A helix that mixes greasy side chains with charged ones is an awkward thing to grip. A binder has to cover the hydrocarbon without stranding the charges away from water. This site on a bacterial nucleoid-associated protein posed that problem, with phenylalanine, leucine and methionine lying among lysine, arginine and glutamine.

The target sequence: MFNPFKTFGDLKSMRDQAIKMQQALAQEEVVVEKNGVKVVMSGDQKIKELTIDGQEHHRAKDAIAEAIKKSQEIAAKKLTEISGGLQGLMGGGGSGQ

The starting design, a 63-residue minibinder with two helices: SLEEDIEDAEEIIEIVSTIISIYQSLAARSGGRAARSLIRGIRQLKAHRARAIEFLRELRALQ

Folding the sequences together gives this model.
């Protein structure tokens, strides 16, 4: 008899742990300084600061932030396609990605 | 009741989908063994979700 909670007994715990990991990464800060360029980024890859010789470059920062976001979306889609194998046979799933 | 079973199945699918989405994001930023481990987890979660979706379809056919 099907009992989804027996095999998924800790599903809510798994979700909470995944959310905690995501939040922990968001709270981490990465600082790189090289050749007069300073970049500050969160652990979840959101760029927070871009300065060159002490000057903020907001337009460049925003463009790079958008490029990182788009790259992450592509990578997530590609990884799912590779891991899914038979995604078309499974009806495309709820996520559709 | 049938309605409660449907709601439970829908909640399970939503929770699994949330985990899959987070794992996909983490795998995209990971390399090597961490990425492979996350991809295996995604694969297993998708299989479980597919079975839950099929079960939900059967429950709805009983309405």
């Amino acid at each position: 008899m099907f009992n989804p909670f027996k095999t998924f007994g800790d599903l809510k715990s798994m979700r909470d742990q995944a959310i905690k990991m995501q939040q922990a990464l968001a709270q981490e800060e990465v600082v790189v300084e090289k050749n007069g360029v300073k970049v500050v980024m969160s652990g979840d890859q959101k760029i927070k600061e871009l300065t060159i010789d002490g000057q903020e470059h907001h337009r460049a920062k925003d463009a790079i932030a958008e490029a990182i976001k788009k790259s992450q979306e592509i990578a997530a889609k590609k990884l799912t396609e590779i891991s899914g194998g038979l995604q078309g046979l499974m009806g495309g799933g709820g996520s559709g990605q | 009741s049938l309605e409660e079973d449907i709601e439970d199945a829908e909640e399970i699918i939503e929770i699994v989908s949330t985990i899959i989405s987070i794992y996909q994001s983490l795998a995209a930023r990971s390399g090597g063994r961490a990425a492979r481990s996350l991809i295996r987890g995604i694969r297993q979660l998708k299989a479980h979700r597919a079975r839950a979706i099929e079960f939900l379809r059967e429950l709805r056919a009983l309405q």

Every structure and binding effect here was predicted by computer, and none was measured. Each mutant was made from the working design, the best one so far, and compared with it.

The first mutant, I12N with I22Y, looked like a downgrade in silico. On the binder's first helix, I12 had rested against target F5, F8 and L11, and I22 against target A18, I19 and Q22. The mutant could not be placed reliably on the target. A polar amide in a greasy patch could have been responsible, as could a bulky ring in place of isoleucine.

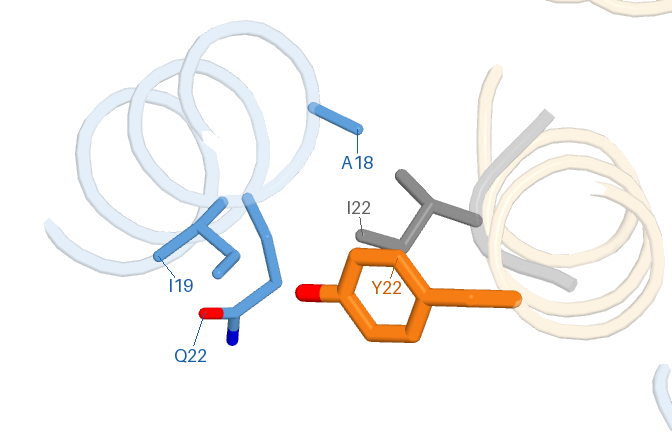
I22Y beside target A18, I19 and Q22, with the old side chain gray, the new one orange and target residues blue. Only one of the repeated predictions is pictured each time, with dashes for its possible hydrogen bonds; the discussion ignores those that don't recur across predictions.

With R29I, the binder was predicted to bind better. The arginine had lain against the target's D44 and Q45 loop, hydrogen bonding to the D44 backbone. Isoleucine gave up that bond, kept both neighbors and added target Q72 as the pose shifted. A compact nonpolar side chain may have fitted this corner better than a long charged one. R29I entered the working design.

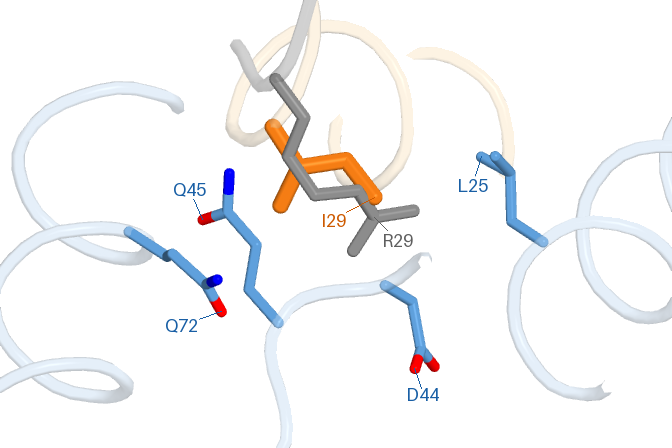
R29I among target L25, D44, Q45 and Q72.

The mutant carrying L45Y and A52Y, both on the second helix, had about the same predicted affinity as the working design. Binder position 45 traded target M14 for L11. Y52 kept alanine's contact with target F2, reached P4, and hydrogen bonded to the P4 backbone and T7. Contacts with target F5 appeared too, but binder E11 lost its salt bridge to target K12. Gains and losses may have cancelled, and neither tyrosine was kept.

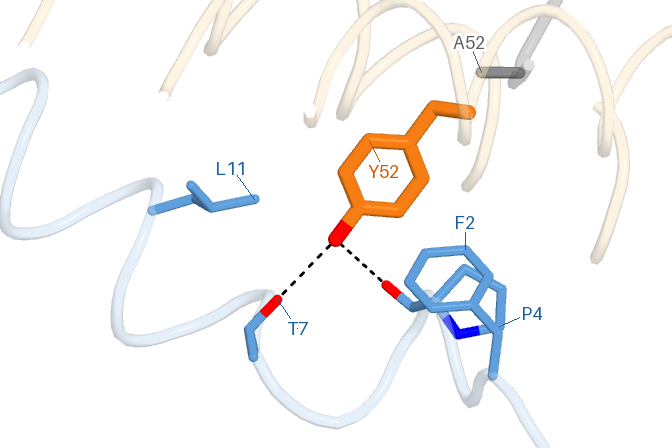
A52Y with target F2, P4, T7 and L11.

S37A and I39L together seemed to leave the computed affinity where it was. Binder position 37 made no lasting contact as either serine or alanine, while leucine at 39 met target L79 and S83 just as isoleucine had. The working design stayed as it was.

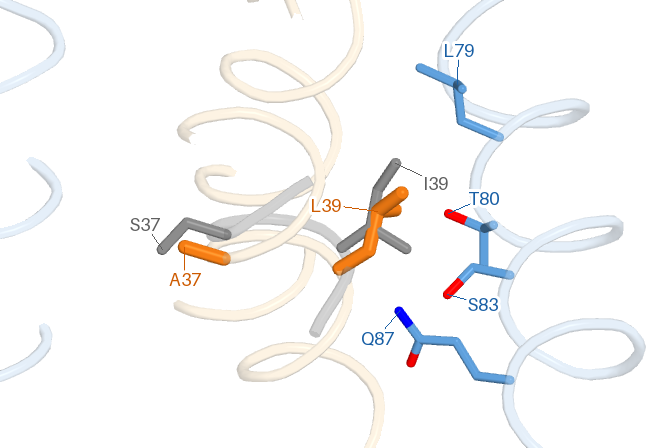
I39L and S37A, shown with target L79, T80, S83 and Q87.

Checked in silico, T18I with I39L looked like a wash. Binder position 18 leaned on target R15 with or without its hydroxyl, and L39 held target L79 but not S83. Target F8 gained binder I15 as a neighbor and lost binder D8. Neither replacement was carried forward.

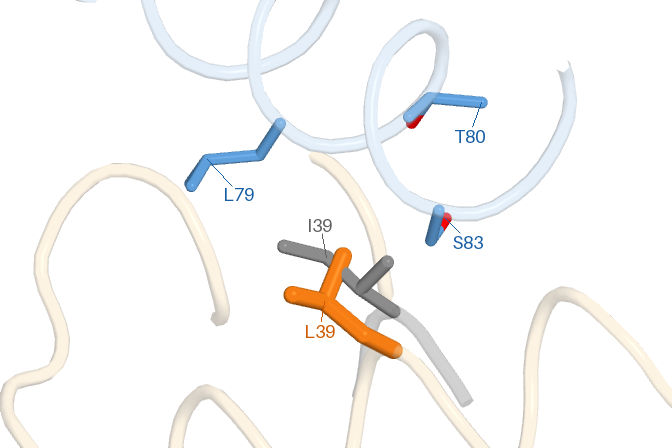
I39L near target L79, T80 and S83.

Once D5N and Q44D were made, the binder was expected to hold the target more tightly. Binder D5 had had no steady partner, whereas N5 settled against target F5, perhaps because a neutral amide is easier to put beside a ring than a carboxylate. Binder D8 also gained target F5, and binder I12 exchanged target L11 for P4 and F5, although the salt bridge to target K12 disappeared. Binder position 44 made no stable contact either way, but its share of the effect could not be separated. Both replacements were kept.

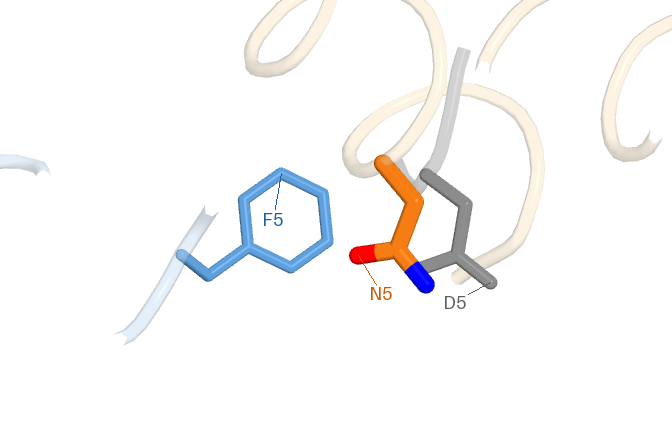
D5N next to target F5.

The N5W and R51F mutant bound less strongly than the working design in the prediction. Binder N5 had touched target F5 and binder R51 had touched target F2, yet neither new ring found a lasting partner. Binder I12 and F55 also let go of target P4, and binder H48 lost its hydrogen bond to target T7. The salt bridge to target K12 returned, evidently without making up the difference.

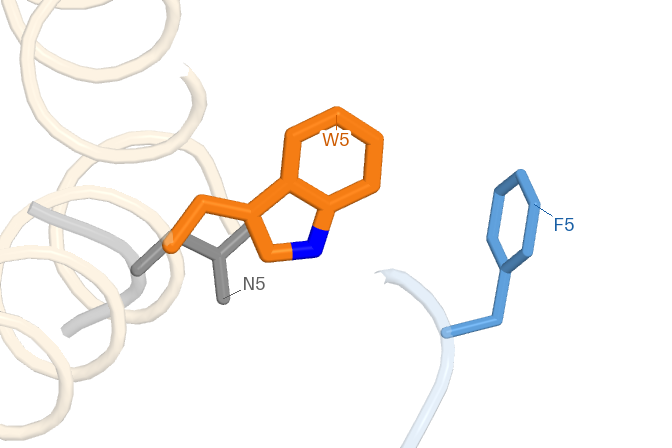
N5W shown with target F5.

E11M with F55L appeared to leave the modelled affinity far lower. Binder E11 had lain along target F8, and binder F55 had covered target F2, P4 and F5. No trustworthy complex emerged, so the new contacts were unknown. Leucine may have been too small to stand in for the ring, but losing the glutamate could also have mattered.

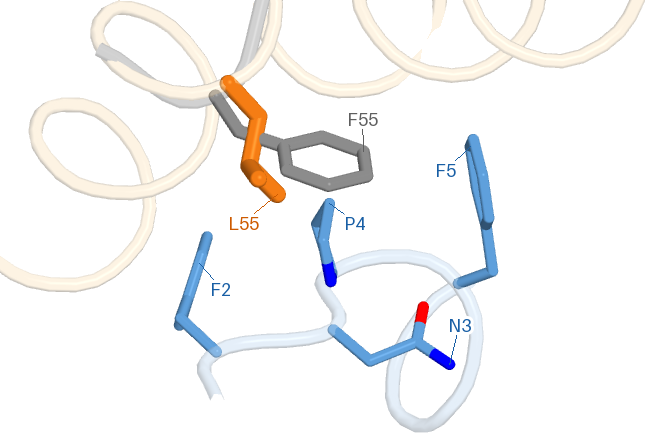
F55L, laid onto the earlier design's pose, with target F2, N3, P4 and F5.

The computational check of I29S with L45I pointed to a downgrade. Binder I29 had spanned target D44, Q45 and Q72, whereas serine held only Q45, with a backbone hydrogen bond. Binder position 45 still met target M14, so the lost packing at 29 was the likelier cause.

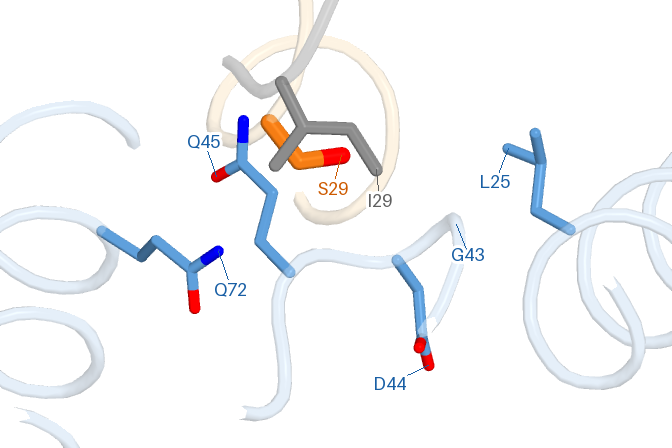
I29S among target L25, G43, D44, Q45 and Q72.

With E11Y alone, the binder was predicted to bind far worse. The glutamate had rested on target F8, so a ring might have seemed a natural partner, but the mutant had no dependable binding pose. That left no contacts to explain the drop. Both mutants that removed E11 fared very badly, suggesting that its charge or shape mattered even when no salt bridge was seen.

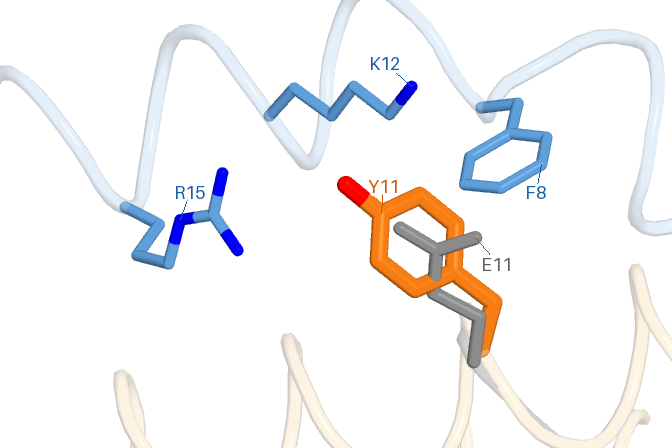
E11Y, laid onto the earlier design's pose, with target F8, K12 and R15.

For I19V with F55I, computed binding was weaker than for the working design. Valine, one carbon shorter, kept target M14 and R15 but no longer reached L11. Binder I55 held none of the phenylalanine's contacts with target F2, P4 and F5, and binder N5, I12 and H48 lost contacts in the same region. Either smaller side chain could have loosened the fit.

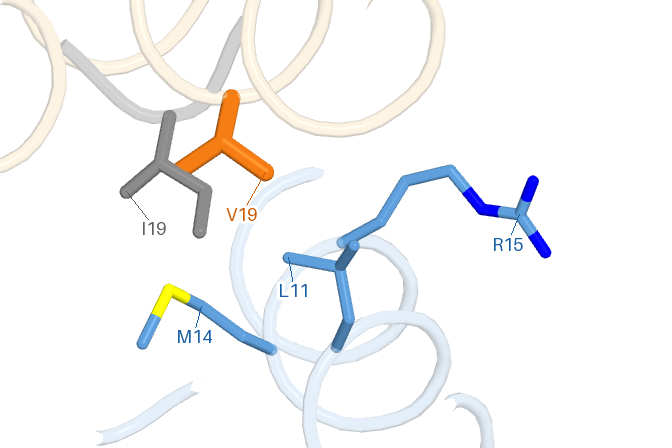
I19V beside target L11, M14 and R15.

It seemed that S25D with A52T left the predicted affinity higher. Binder position 25 only grazed target Q22, before and after. Threonine at 52 kept target F2 and extended to P4, while binder H48 lost its hydrogen bond to target T7. Fuller packing at the proline was a plausible reason, though the aspartate may have contributed. Both replacements joined the working design.

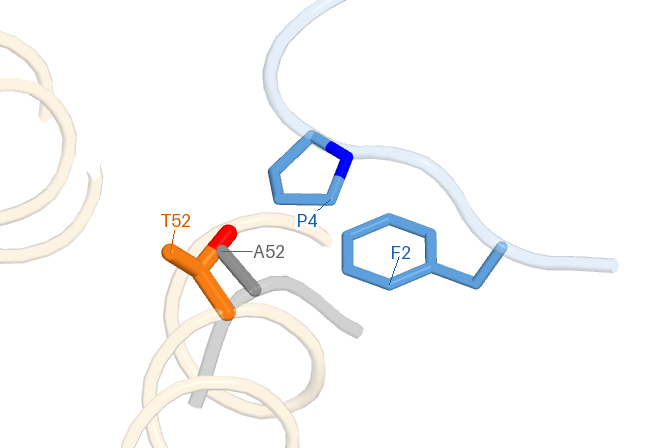
A52T with target F2 and P4.

In silico, L26Y looked like a step down. Binder L26 had sat against target M21, and tyrosine added Q22 and L25. Elsewhere on the first helix, however, binder I19 lost target L11 and binder Y23 lost target A18. The larger ring may have made room for itself by disturbing its neighbors.

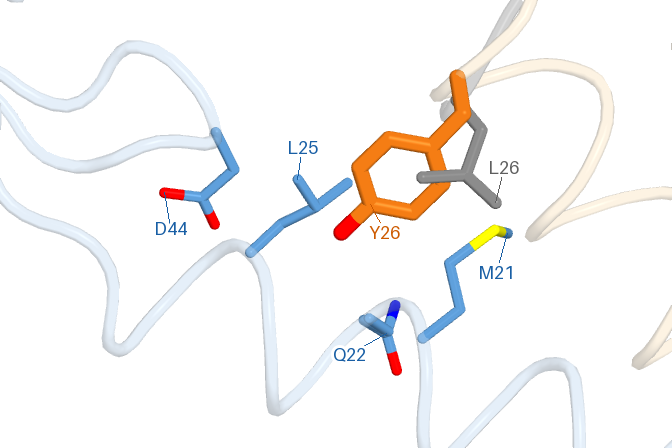
L26Y among target M21, Q22, L25 and D44.

Given I39L and H48F, the binder was expected to bind about equally well. Histidine at 48 had touched target F2, and phenylalanine reached P4 and L11 too. Meanwhile, binder L39 kept target L79 but lost S83, and binder Y23 slipped off target A18. The pair was not kept.

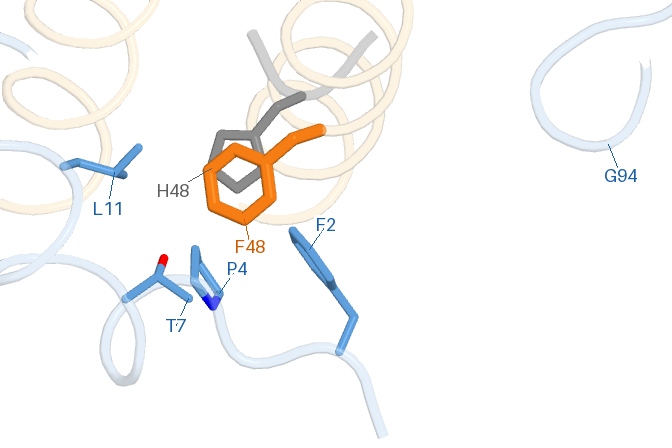
H48F with target F2, P4, T7, L11 and G94.

The I12L and D44S mutant was modelled as binding about as strongly as the working design. Leucine at 12 kept target P4 and F8 and swapped F5 for L11, while binder A9 picked up F5. Binder position 44 still had no steady partner, and binder L45 and T52 lost target M14 and F2, respectively. The greasy patch apparently accepted either isomer, and the working design stood.

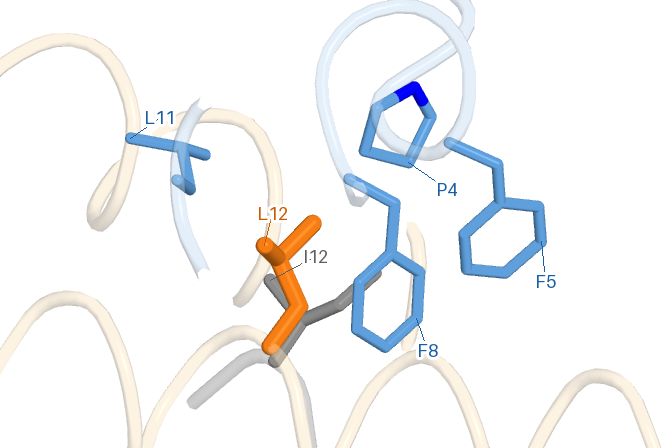
I12L among target P4, F5, F8 and L11.

D25L with I29S appeared to lower the predicted affinity. Leucine made real contact with target Q22, which aspartate had only brushed, and target A76 passed from binder A28 to Q24. Serine at 29, however, lost target D44 and scarcely reached Q45 and Q72. Both mutants containing I29S did worse, pointing to a need for bulk there, although neither tested it alone.

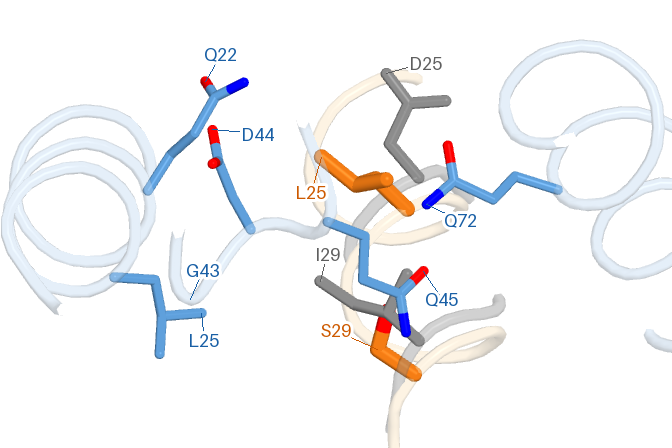
I29S and D25L with target Q22, L25, G43, D44, Q45 and Q72.

Checked on its own in silico, H48F looked like a wash. The ring again added target P4 and L11 to histidine's contact with F2. The contacts did not explain why this broader coverage brought no gain, and the histidine stayed.

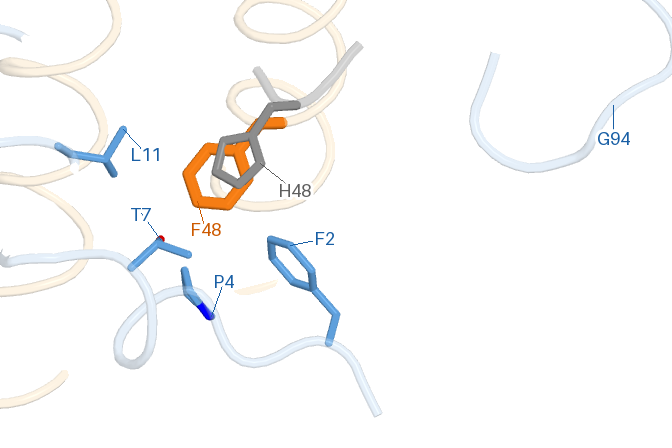
H48F as a single replacement, with target F2, P4, T7, L11 and G94.

The best design of the series carried D5N, S25D, R29I, Q44D and A52T. Its interface was modelled with confidence, and it was predicted to bind far better than the start.

Its sequence: SLEENIEDAEEIIEIVSTIISIYQDLAAISGGRAARSLIRGIRDLKAHRARTIEFLRELRALQ

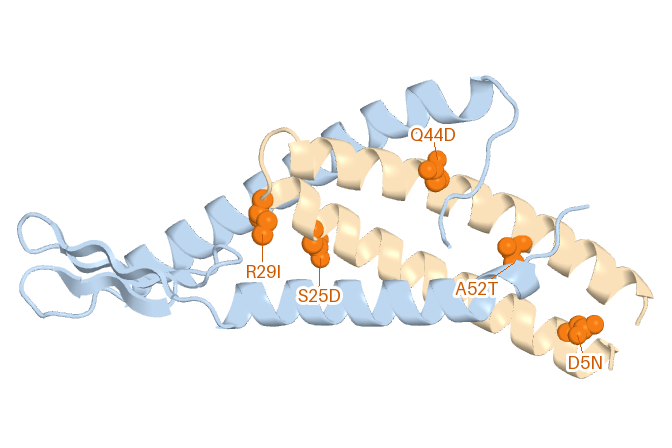
The whole final complex, with the target pale blue, the binder pale orange and side chains that differ from the start as orange spheres.

Overall, the predictions favored a closely fitted aliphatic stripe along the binder's first helix. I12, I15, V16, I19, I22 and L26 followed the target from P4 to Q22, and I29 met the target's D44 and Q45 loop along with Q72. Binder Q24 added a hydrogen bond to target T80. On the second helix, F55 and T52 covered the patch around target F2 and P4, flanked by binder H48 and R51, while isoleucine or leucine at 39 served against target L79. Among the binder's polar positions, the predictions favored glutamate at 11 and a neutral asparagine at 5, though N5 and T52 each arrived with a second replacement.

The clearest things to avoid in the binder were tyrosine at 11 or 26 and arginine at 29. Paired replacements also cast doubt on asparagine at 12, tyrosine at 22, serine at 29, aromatic rings at 5 and 51, and smaller side chains at 19 and 55. Extra contacts alone did not ensure stronger predicted binding, which favored side chains large enough to reach the target without displacing their neighbors.